The target is glucosamine kinase GspK from Pseudoalteromonadaceae.

Target sequence: MAVRYVLAIDGGGTKVLAELKEQVSGATFRAQAGSASISNDLDLALENIVKVTRDVCQQSGAEPSEIVTVMGVAGGSSQSLAEQLTVMLKLIYEIEFASLQITSDAITSLYGANLGEPCVVIALGTGAVGARLNAQKQTKLVSGWGFTVDDFGGGARIGLMAVQQLLNDIDIYDLPKSRLTIRLSEQLGCTRQTISRWLKQAKPADYAAFSPLVFSLQNDCEAAKAVLTEHTQSVVRLINKSRGNSPLPVILIGGLAKVSQPLLPLALQNELSPCKGDSLTGAAILAVKHYHDIIEKGQPNEP

Starting minibinder sequence: NALIERLERLLAELIEVLQEAARQGGFSPALERRLKRVLVQIVKTVYDIRDPALGLPSADEVARNRRSDFSAYQ

Predicted structure:
């Protein structure tokens, strides 16, 4: 059958978004459902991907055999999980696309950020990760190994360093000494017993919750300024590691992007570009490219 | 091994689902949901047999950790 549609799917931890576009007319159909992280819950992701796929097909009259699909989903870099999803779609739900690429939401975010053009994306949230799309369309993930050993530049690392300032004050002075550590002691206490109890239960999100406090004190507290100096160095290192020797535009995204940007050296600030599109946009760009590849090579699904 | 025994149990459950469908003269919505769940678990178990865990972080676990923040801004 001839391909007529492009389907972009963006599946995250809370929701999945689908956008189907008829290529000749430009007609666009959208659907949304719940969680679609194949690494967290393949069963639920399958159900929600089927739901949005059938929804846009019902709206449009499209058959899967007419559709070029790209899915950017959490866990999509796993060949095993992507193959399982593909097999389940075909054999259990009778959904076989004319073309299907399943990839990670990191890859589709990277393609979305500069609308398919070469760039470096630095995501600064609870954790931190870099990605590069070079002129040869090669992609690389950098850092993001997790809070246990990495995520330098993330909010959890900022909060960890802030808590370390409190621990140091307790070690030296038996009490919090700075505005930052006084504020932290309101939640952690100021004794070894109370602080140890908090540390045993703390998760990365608990540390990251202190990052707004640290930024709010950057001009009023030397301890907060010291934490943000280390944070800034971490972000600079992540940027440089992610771009290597290539003069690629750098795009900061995530909850810490705006507050971190003015702390960077001016040379790096001048290399920053705004984010132009999201992961759904990136999935669509990839799907359009695959659609045109199929059209240029003929119609492999036409007898 | 434990994965083969799991697959055997799933195949037995599949047979039970099919026998119940025969007794009812078709698939109720509840029975169809049970069928799909069993089929999903069979596929997952076949892949686990193919790529057994070694007790180290899997490539999937490493990949999940490296991209935990991309989805936070979407």
């Amino acid at each position: 059958m001839a391909v007529r549609y492009v389907l972009a799917i963006d599946g995250g931890g809370t929701k999945v978004l689908a956008e189907l576009k008829e290529q000749v007319s430009g007609a666009t159909f959208r659907a949304q459902a719940g969680s679609a992280s194949i690494s967290n819950d393949l069963d639920l992701a399958l159900e929600n991907i089927v739901k949005v796929t059938r929804d846009v097909c019902q709206q449009s009259g499209a058959e899967p055999s007419e559709i070029v699909t790209v899915m950017g989903v959490a866990g999509g870099s796993s060949q095993s999980l992507a193959e399982q999803l593909t097999v389940m779609l075909k054999l259990i739900y009778e959904i076989e696309f004319a073309s299907l690429q399943i990839t990670s939401d990191a890859i589709t975010s990277l393609y979305g950020a500069n609308l398919g053009e070469p760039c470096v994306v630095i995501a600064l949230g609870t954790g931190a990760v870099g990605a590069r799309l070079n002129a040869q369309k090669q992609t690389k993930l950098v850092s993001g190994w997790g809070f246990t050993v990495d995520d330098f530049g993330g909010g959890a690392r900022i909060g960890l360093m802030a808590v370390q300032q409190l621990l140091n004050d307790i070690d030296i002075y038996d009490l919090p000494k700075s505005r930052l550590t006084i504020r932290l002691s309101e939640q952690l206490g100021c004794t070894r017993q109370t602080i140890s109890r908090w540390l045993k239960q703390a998760k990365p999100a608990d540390y990251a919750a202190f990052s707004p406090l640290v930024f709010s004190l950057q001009n009023d507290c030397e301890a907060a300024k010291a934490v943000l100096t280390e944070h800034t160095q971490s972000v600079v290192r992540l940027i440089n590691k992610s771009r290597g020797n290539s003069p690629l535009p750098v795009i900061l995204i995530g909850g810490l992007a705006k507050v971190s940007q003015p702390l960077l050296p001016l040379a790096l600030q001048n290399e920053l570009s705004p984010c132009k599109g999201d992961s759904l946009t990136g999935a669509a760009i990839l799907a359009v490219k695959h659609y045109h590849d199929i059209i240029e090579k003929g119609q492999p699904n036409e007898p | 091994n434990a994965l083969i025994e799991r697959l055997e149990r799933l195949l037995a459950e599949l047979i039970e689902v099919l026998q119940e469908a025969a007794r009812q003269g078709g698939f109720s919505p509840a029975l169809e949901r049970r069928l799909k769940r069993v089929l999903v678990q069979i596929v997952k178990t076949v892949y686990d047999i193919r790529d057994p865990a070694l007790g180290l972080p899997s490539a999937d676990e490493v990949a999940r950790n490296r991209r935990s923040d991309f989805s936070a801004y979407q």

All structures and binding outcomes described here are computed rather than measured.

## Trial 1: positions 62, 70, 73

The binder mutations p.Val62Ser/p.Phe70Leu/p.Tyr73Met are predicted to be neutral, so the starting design remains the baseline. Leu70 keeps phenylalanine's contacts with target Ala106, Ala123 and Val129 but loses Ser109 and Val121. Met73 meets target Gly127 instead of Ala123, and position 62 stays unengaged. The binder's tail appears to tolerate some hydrophobic exchanges.

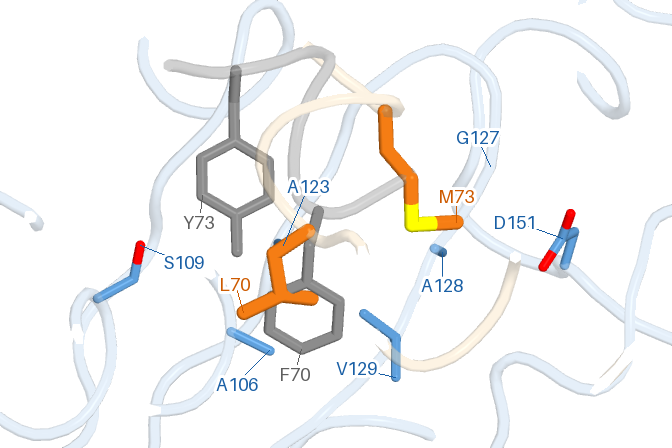
Mutations p.Phe70Leu/p.Tyr73Met, with old side chains gray, new ones orange and target residues, including Ala106, Ala123, Gly127 and Val129, blue. Each close-up shows one of several predicted models, with close polar atoms joined by dashes; some don't hold up in repeat predictions, and the text doesn't count them.

## Trial 2: positions 39, 64, 67, 74

Computed binding goes down sharply with p.Leu39Glu/p.Arg64Thr/p.Arg67Tyr/p.Gln74Leu. In the baseline, binder Leu39, Arg64 and Arg67 rest against target Ile92, Ser39 and Leu141, respectively. The variant cannot be placed reliably, so its contacts are unknown. A charge beside hydrophobic target Ile92 is one plausible cost.

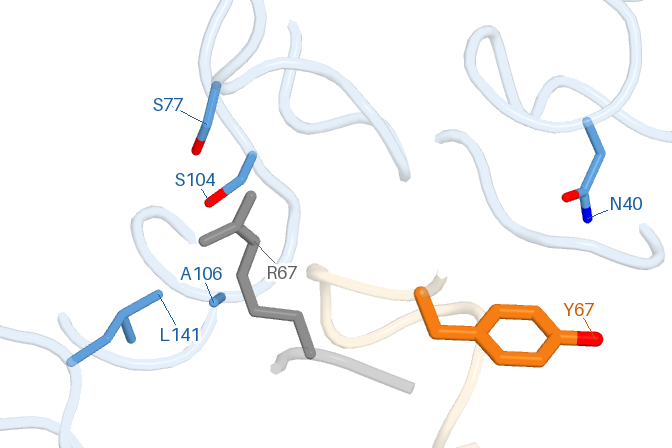
Mutation p.Arg67Tyr, overlaid on the baseline pose near target Ser104, Ala106 and Leu141.

## Trial 3: positions 15, 24, 51, 60

The variant p.Ile15Ala/p.Gln24Arg/p.Asp51Asn/p.Asp60Ala is predicted to bind worse. Binder position 60 loses its contact with target Ser78, and the salt bridge from binder Arg50 to target Glu83 disappears. Positions 15 and 24 remain off the interface, while Asn51, like aspartate, only grazes target Ser80. No single cause is isolated.

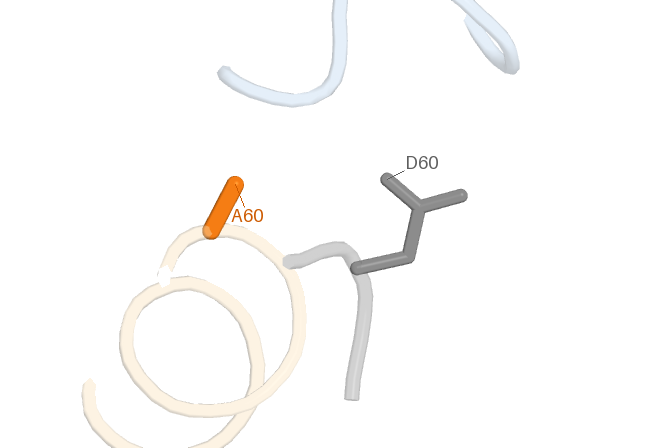
Mutation p.Asp60Ala, with no target residue near enough to show.

## Trial 4: positions 2, 52, 68

With p.Ala2Pro/p.Pro52Lys/p.Ser68Gly, the design is predicted to bind far better and becomes the baseline. Ser68 had no stable partner, whereas Gly68 forms a backbone hydrogen bond to target Ser104. Binder Asp51 also gains a hydrogen bond to target Ser80, and binder Val62 reaches target Leu81. Positions 2 and 52 make no lasting contact before or after. Proline and glycine strongly affect backbone freedom, so the set may let the chain settle differently, but no one mutation can be credited.

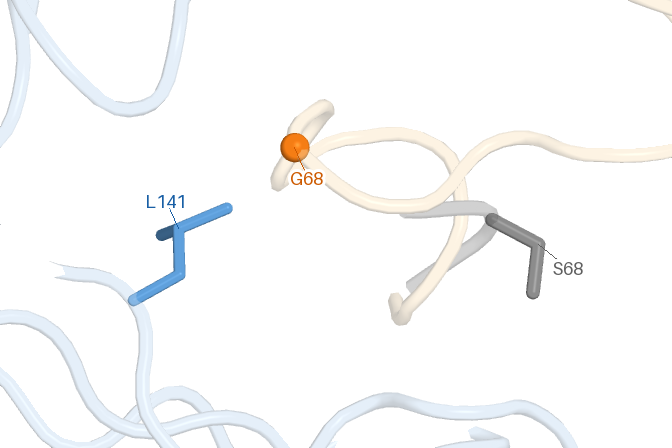
Mutation p.Ser68Gly beside target Leu141.

## Trial 5: positions 2, 62, 68

Computed binding is essentially unchanged by p.Pro2Ala/p.Val62Leu/p.Gly68Ser, and the baseline stays. Ser68 gives up the bond to target Ser104, and Leu62 loses valine's contacts with target Ser78 and Leu81. These interactions therefore seem dispensable here.

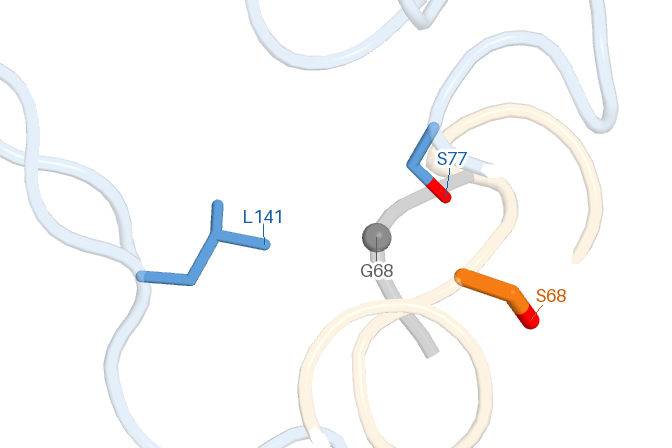
Mutation p.Gly68Ser with target Ser77 and Leu141.

## Trial 6: positions 40, 51, 69

The set p.Val40Arg/p.Asp51Leu/p.Asp69His is predicted to be strongly deleterious. Arg40 gains a salt bridge to target Asp43, but it puts a long, charged side chain against hydrophobic target Leu46, Met88 and Ile92. Leu51 loses the hydrogen bond to target Ser80, and His69 loses contact with target Ala74 and the Gly75 backbone. These costs may together outweigh the new bridge.

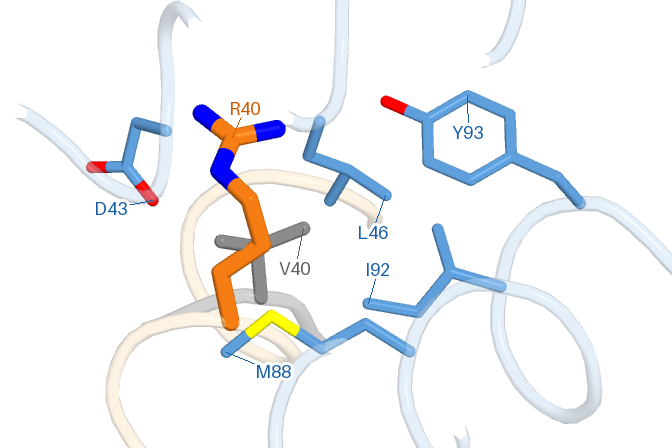
Mutation p.Val40Arg among target Asp43, Leu46, Met88 and Ile92.

## Trial 7: positions 36, 66, 73

Computed binding goes down with p.Lys36Val/p.Arg66Gln/p.Tyr73Glu. The pose shifts, Val36 keeps target Ile92 but loses Tyr93, and Gln66 lacks arginine's hydrogen bond to target Asn40. Binder Tyr73 had bonded to target Gly125 through its backbone and covered target Gly127, Ala128 and Val129. Glu73 does neither, suggesting that a carboxylate suits this nonpolar patch poorly.

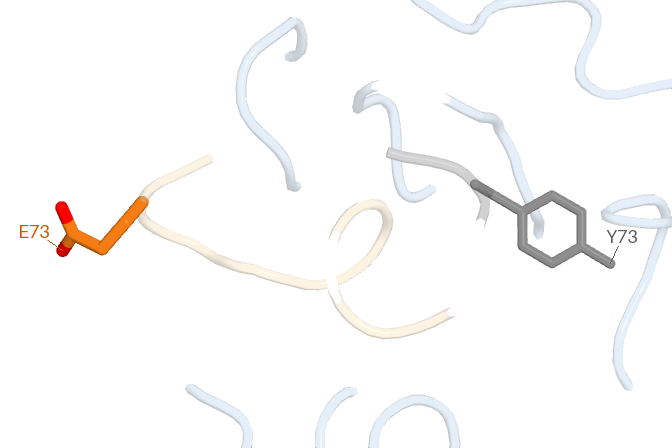
Mutation p.Tyr73Glu, with no target residue within drawing range.

## Trial 8: positions 36, 44, 50, 69

The variant p.Lys36Glu/p.Lys44Ser/p.Arg50Glu/p.Asp69Asn is predicted to bind far worse. Its placement is too uncertain to assign contacts. In the baseline, binder Lys44 and Arg50 form salt bridges with target Asp43 and Glu83. Removing one positive charge and reversing the other probably spoils this match, although the other mutations may contribute.

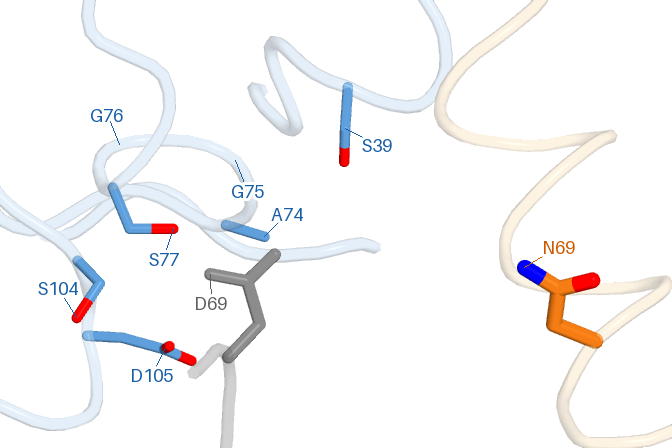
Mutation p.Asp69Asn, overlaid on the baseline pose near target Ala74, Gly75 and Asp105.

## Trial 9: positions 36, 59, 62, 67

With p.Lys36Val/p.Ala59Ile/p.Val62Ile/p.Arg67Met, computed binding goes down steeply. Met67 still touches target Trp145 but loses Gly144 and arginine's hydrogen bond to the Ser143 backbone. Val36 loses target Tyr93, and Ile62 loses target Leu81, which the enlarged binder residue 59 now contacts. Methionine's inability to donate a side-chain hydrogen bond may explain part of the decline.

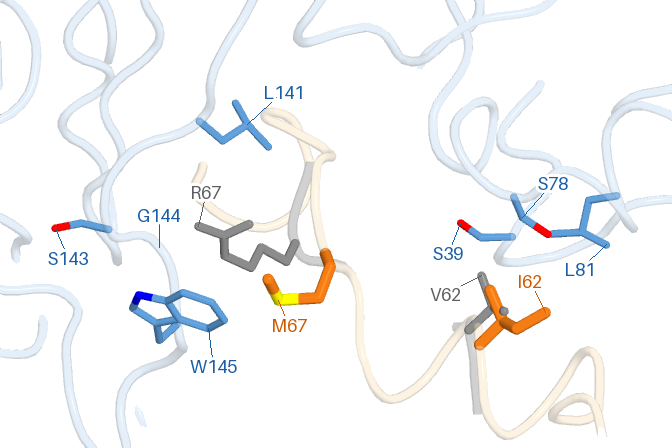
Mutations p.Val62Ile/p.Arg67Met with target Ser78, Leu81, Ser143 and Trp145.

## Trial 10: positions 43, 47, 67

A strongly deleterious effect is predicted for p.Val43Tyr/p.Tyr47His/p.Arg67Ile. No dependable pose emerges. Binder Val43 had fitted against target Gln84, Val87 and Met88, where tyrosine may be too bulky. His47 offers a smaller ring to target Glu83 and Gln84, and Ile67 cannot reproduce arginine's bond to target Ser143.

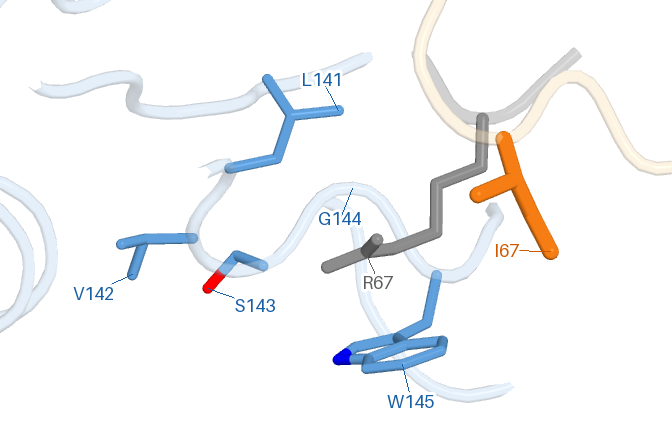
Mutation p.Arg67Ile beside the target segment from Leu141 to Trp145.

## Trial 11: positions 36, 70, 73

The design carrying p.Lys36Glu/p.Phe70Tyr/p.Tyr73Phe is predicted to bind worse. Tyr70 keeps most of phenylalanine's contacts but loses target Val121, perhaps because its hydroxyl fits the largely hydrophobic pocket poorly. Glu36 removes a like-charge pairing with target Arg54, and Phe73 adds a backbone bond to target Thr126, so the contacts explain the result only partly.

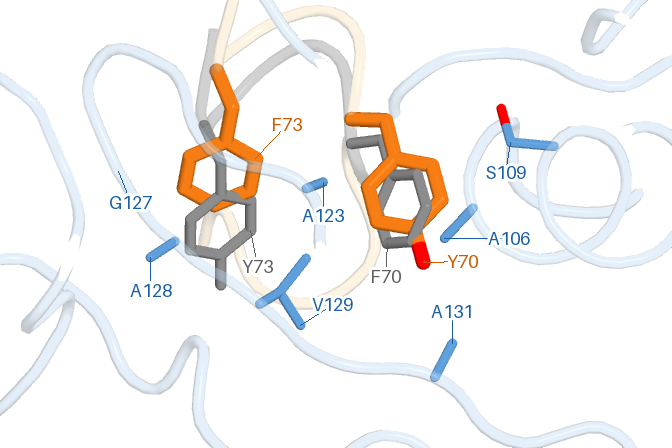
Mutations p.Phe70Tyr/p.Tyr73Phe with target Ala106, Ser109, Ala123 and Val129.

## Trial 12: positions 47, 66, 68

Computed binding goes far down with p.Tyr47Lys/p.Arg66Ser/p.Gly68Ile. The complex is not modelled reliably, leaving only baseline contacts as clues. The binder loses the ring lying against target Glu83 and Gln84 and the arginine that bonded to target Asn40. Branched Ile68 may also crowd or restrict the binder's loop.

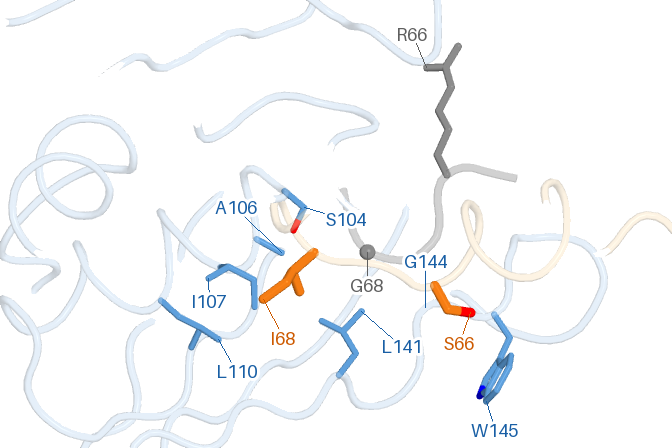
Mutations p.Arg66Ser/p.Gly68Ile, overlaid on the baseline pose near target Ser104, Leu141 and Trp145.

## Trial 13: positions 2, 32, 35, 68

The combination p.Pro2Ala/p.Glu32Asp/p.Leu35Tyr/p.Gly68Ser is predicted to be neutral and is not carried forward. Binder positions 2, 32 and 35 remain unengaged, and Ser68 again lacks the bond to target Ser104. Pro2 and Gly68 have now been reverted twice without evident cost. This points indirectly to p.Pro52Lys as the source of the gain in trial 4, although other mutations accompany both reversions.

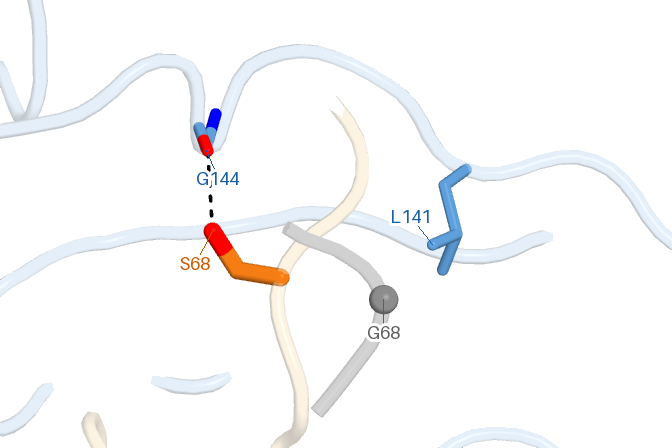
Mutation p.Gly68Ser with target Leu141 and Gly144.

## Trial 14: positions 32, 48, 60, 62

With p.Glu32Asp/p.Asp48Glu/p.Asp60Glu/p.Val62Ile, computed binding goes up, and this variant becomes the baseline. The exchanged acidic residues have no persistent target contact before or after, and Ile62 touches target Ser78 and Leu81 just as valine did. Binder Lys36 is no longer near target Arg54, which may ease repulsion, but the contacts offer no clear explanation.

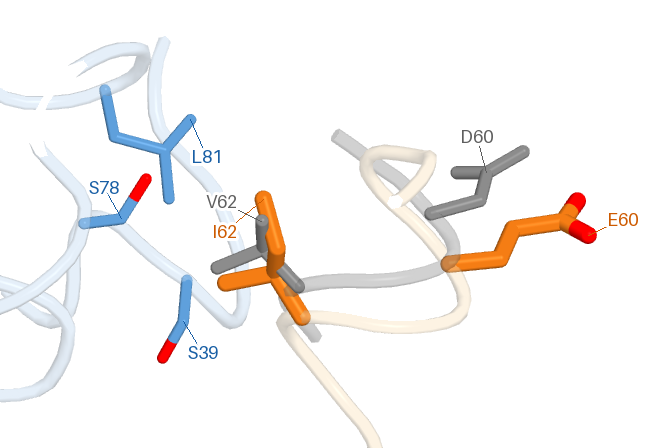
Mutations p.Asp60Glu/p.Val62Ile with target Ser39, Ser78 and Leu81.

## What the predictions favor

Best design overall: NPLIERLERLLAELIEVLQEAARQGGFSPALDRRLKRVLVQIVKTVYEIRDKALGLPSAEEIARNRRGDFSAYQ

This design carries p.Ala2Pro/p.Glu32Asp/p.Asp48Glu/p.Pro52Lys/p.Asp60Glu/p.Val62Ile/p.Ser68Gly from trials 4 and 14. It is predicted to bind far better than the start, with a confidently modelled interface.

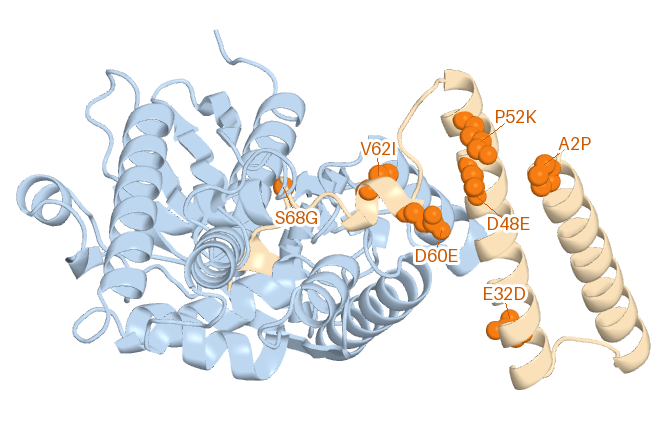
The final complex, with the target pale blue, the binder pale orange and side chains that differ from the start as orange spheres.

Because mutations came in groups, preferences at single positions are inferences. On the binder's second helix, the predictions favor aliphatic Leu39, Val40 and Val43 against the target patch of Val87, Met88 and Ile92, with aromatic binder Tyr47 alongside. Around this core, positive binder residues Lys44 and Arg50 pair with target Asp43 and Glu83, while binder Gln41 and Asp51 hydrogen-bond to target Asp43 and Ser80.

In the binder's tail, they favor Arg67 bonding to the target backbone at Leu141 and Ser143, a hydrophobic residue such as Phe70 among target Ala106, Val121, Ala123 and Val129, and a large uncharged residue at 73. Glycine or serine serves at 68, and lysine appears preferable to proline at 52. The predictions discourage charges at binder positions 39, 40 and 73, bulk at 43 and 68, and loss of the basic side chains at 44, 50 and 67.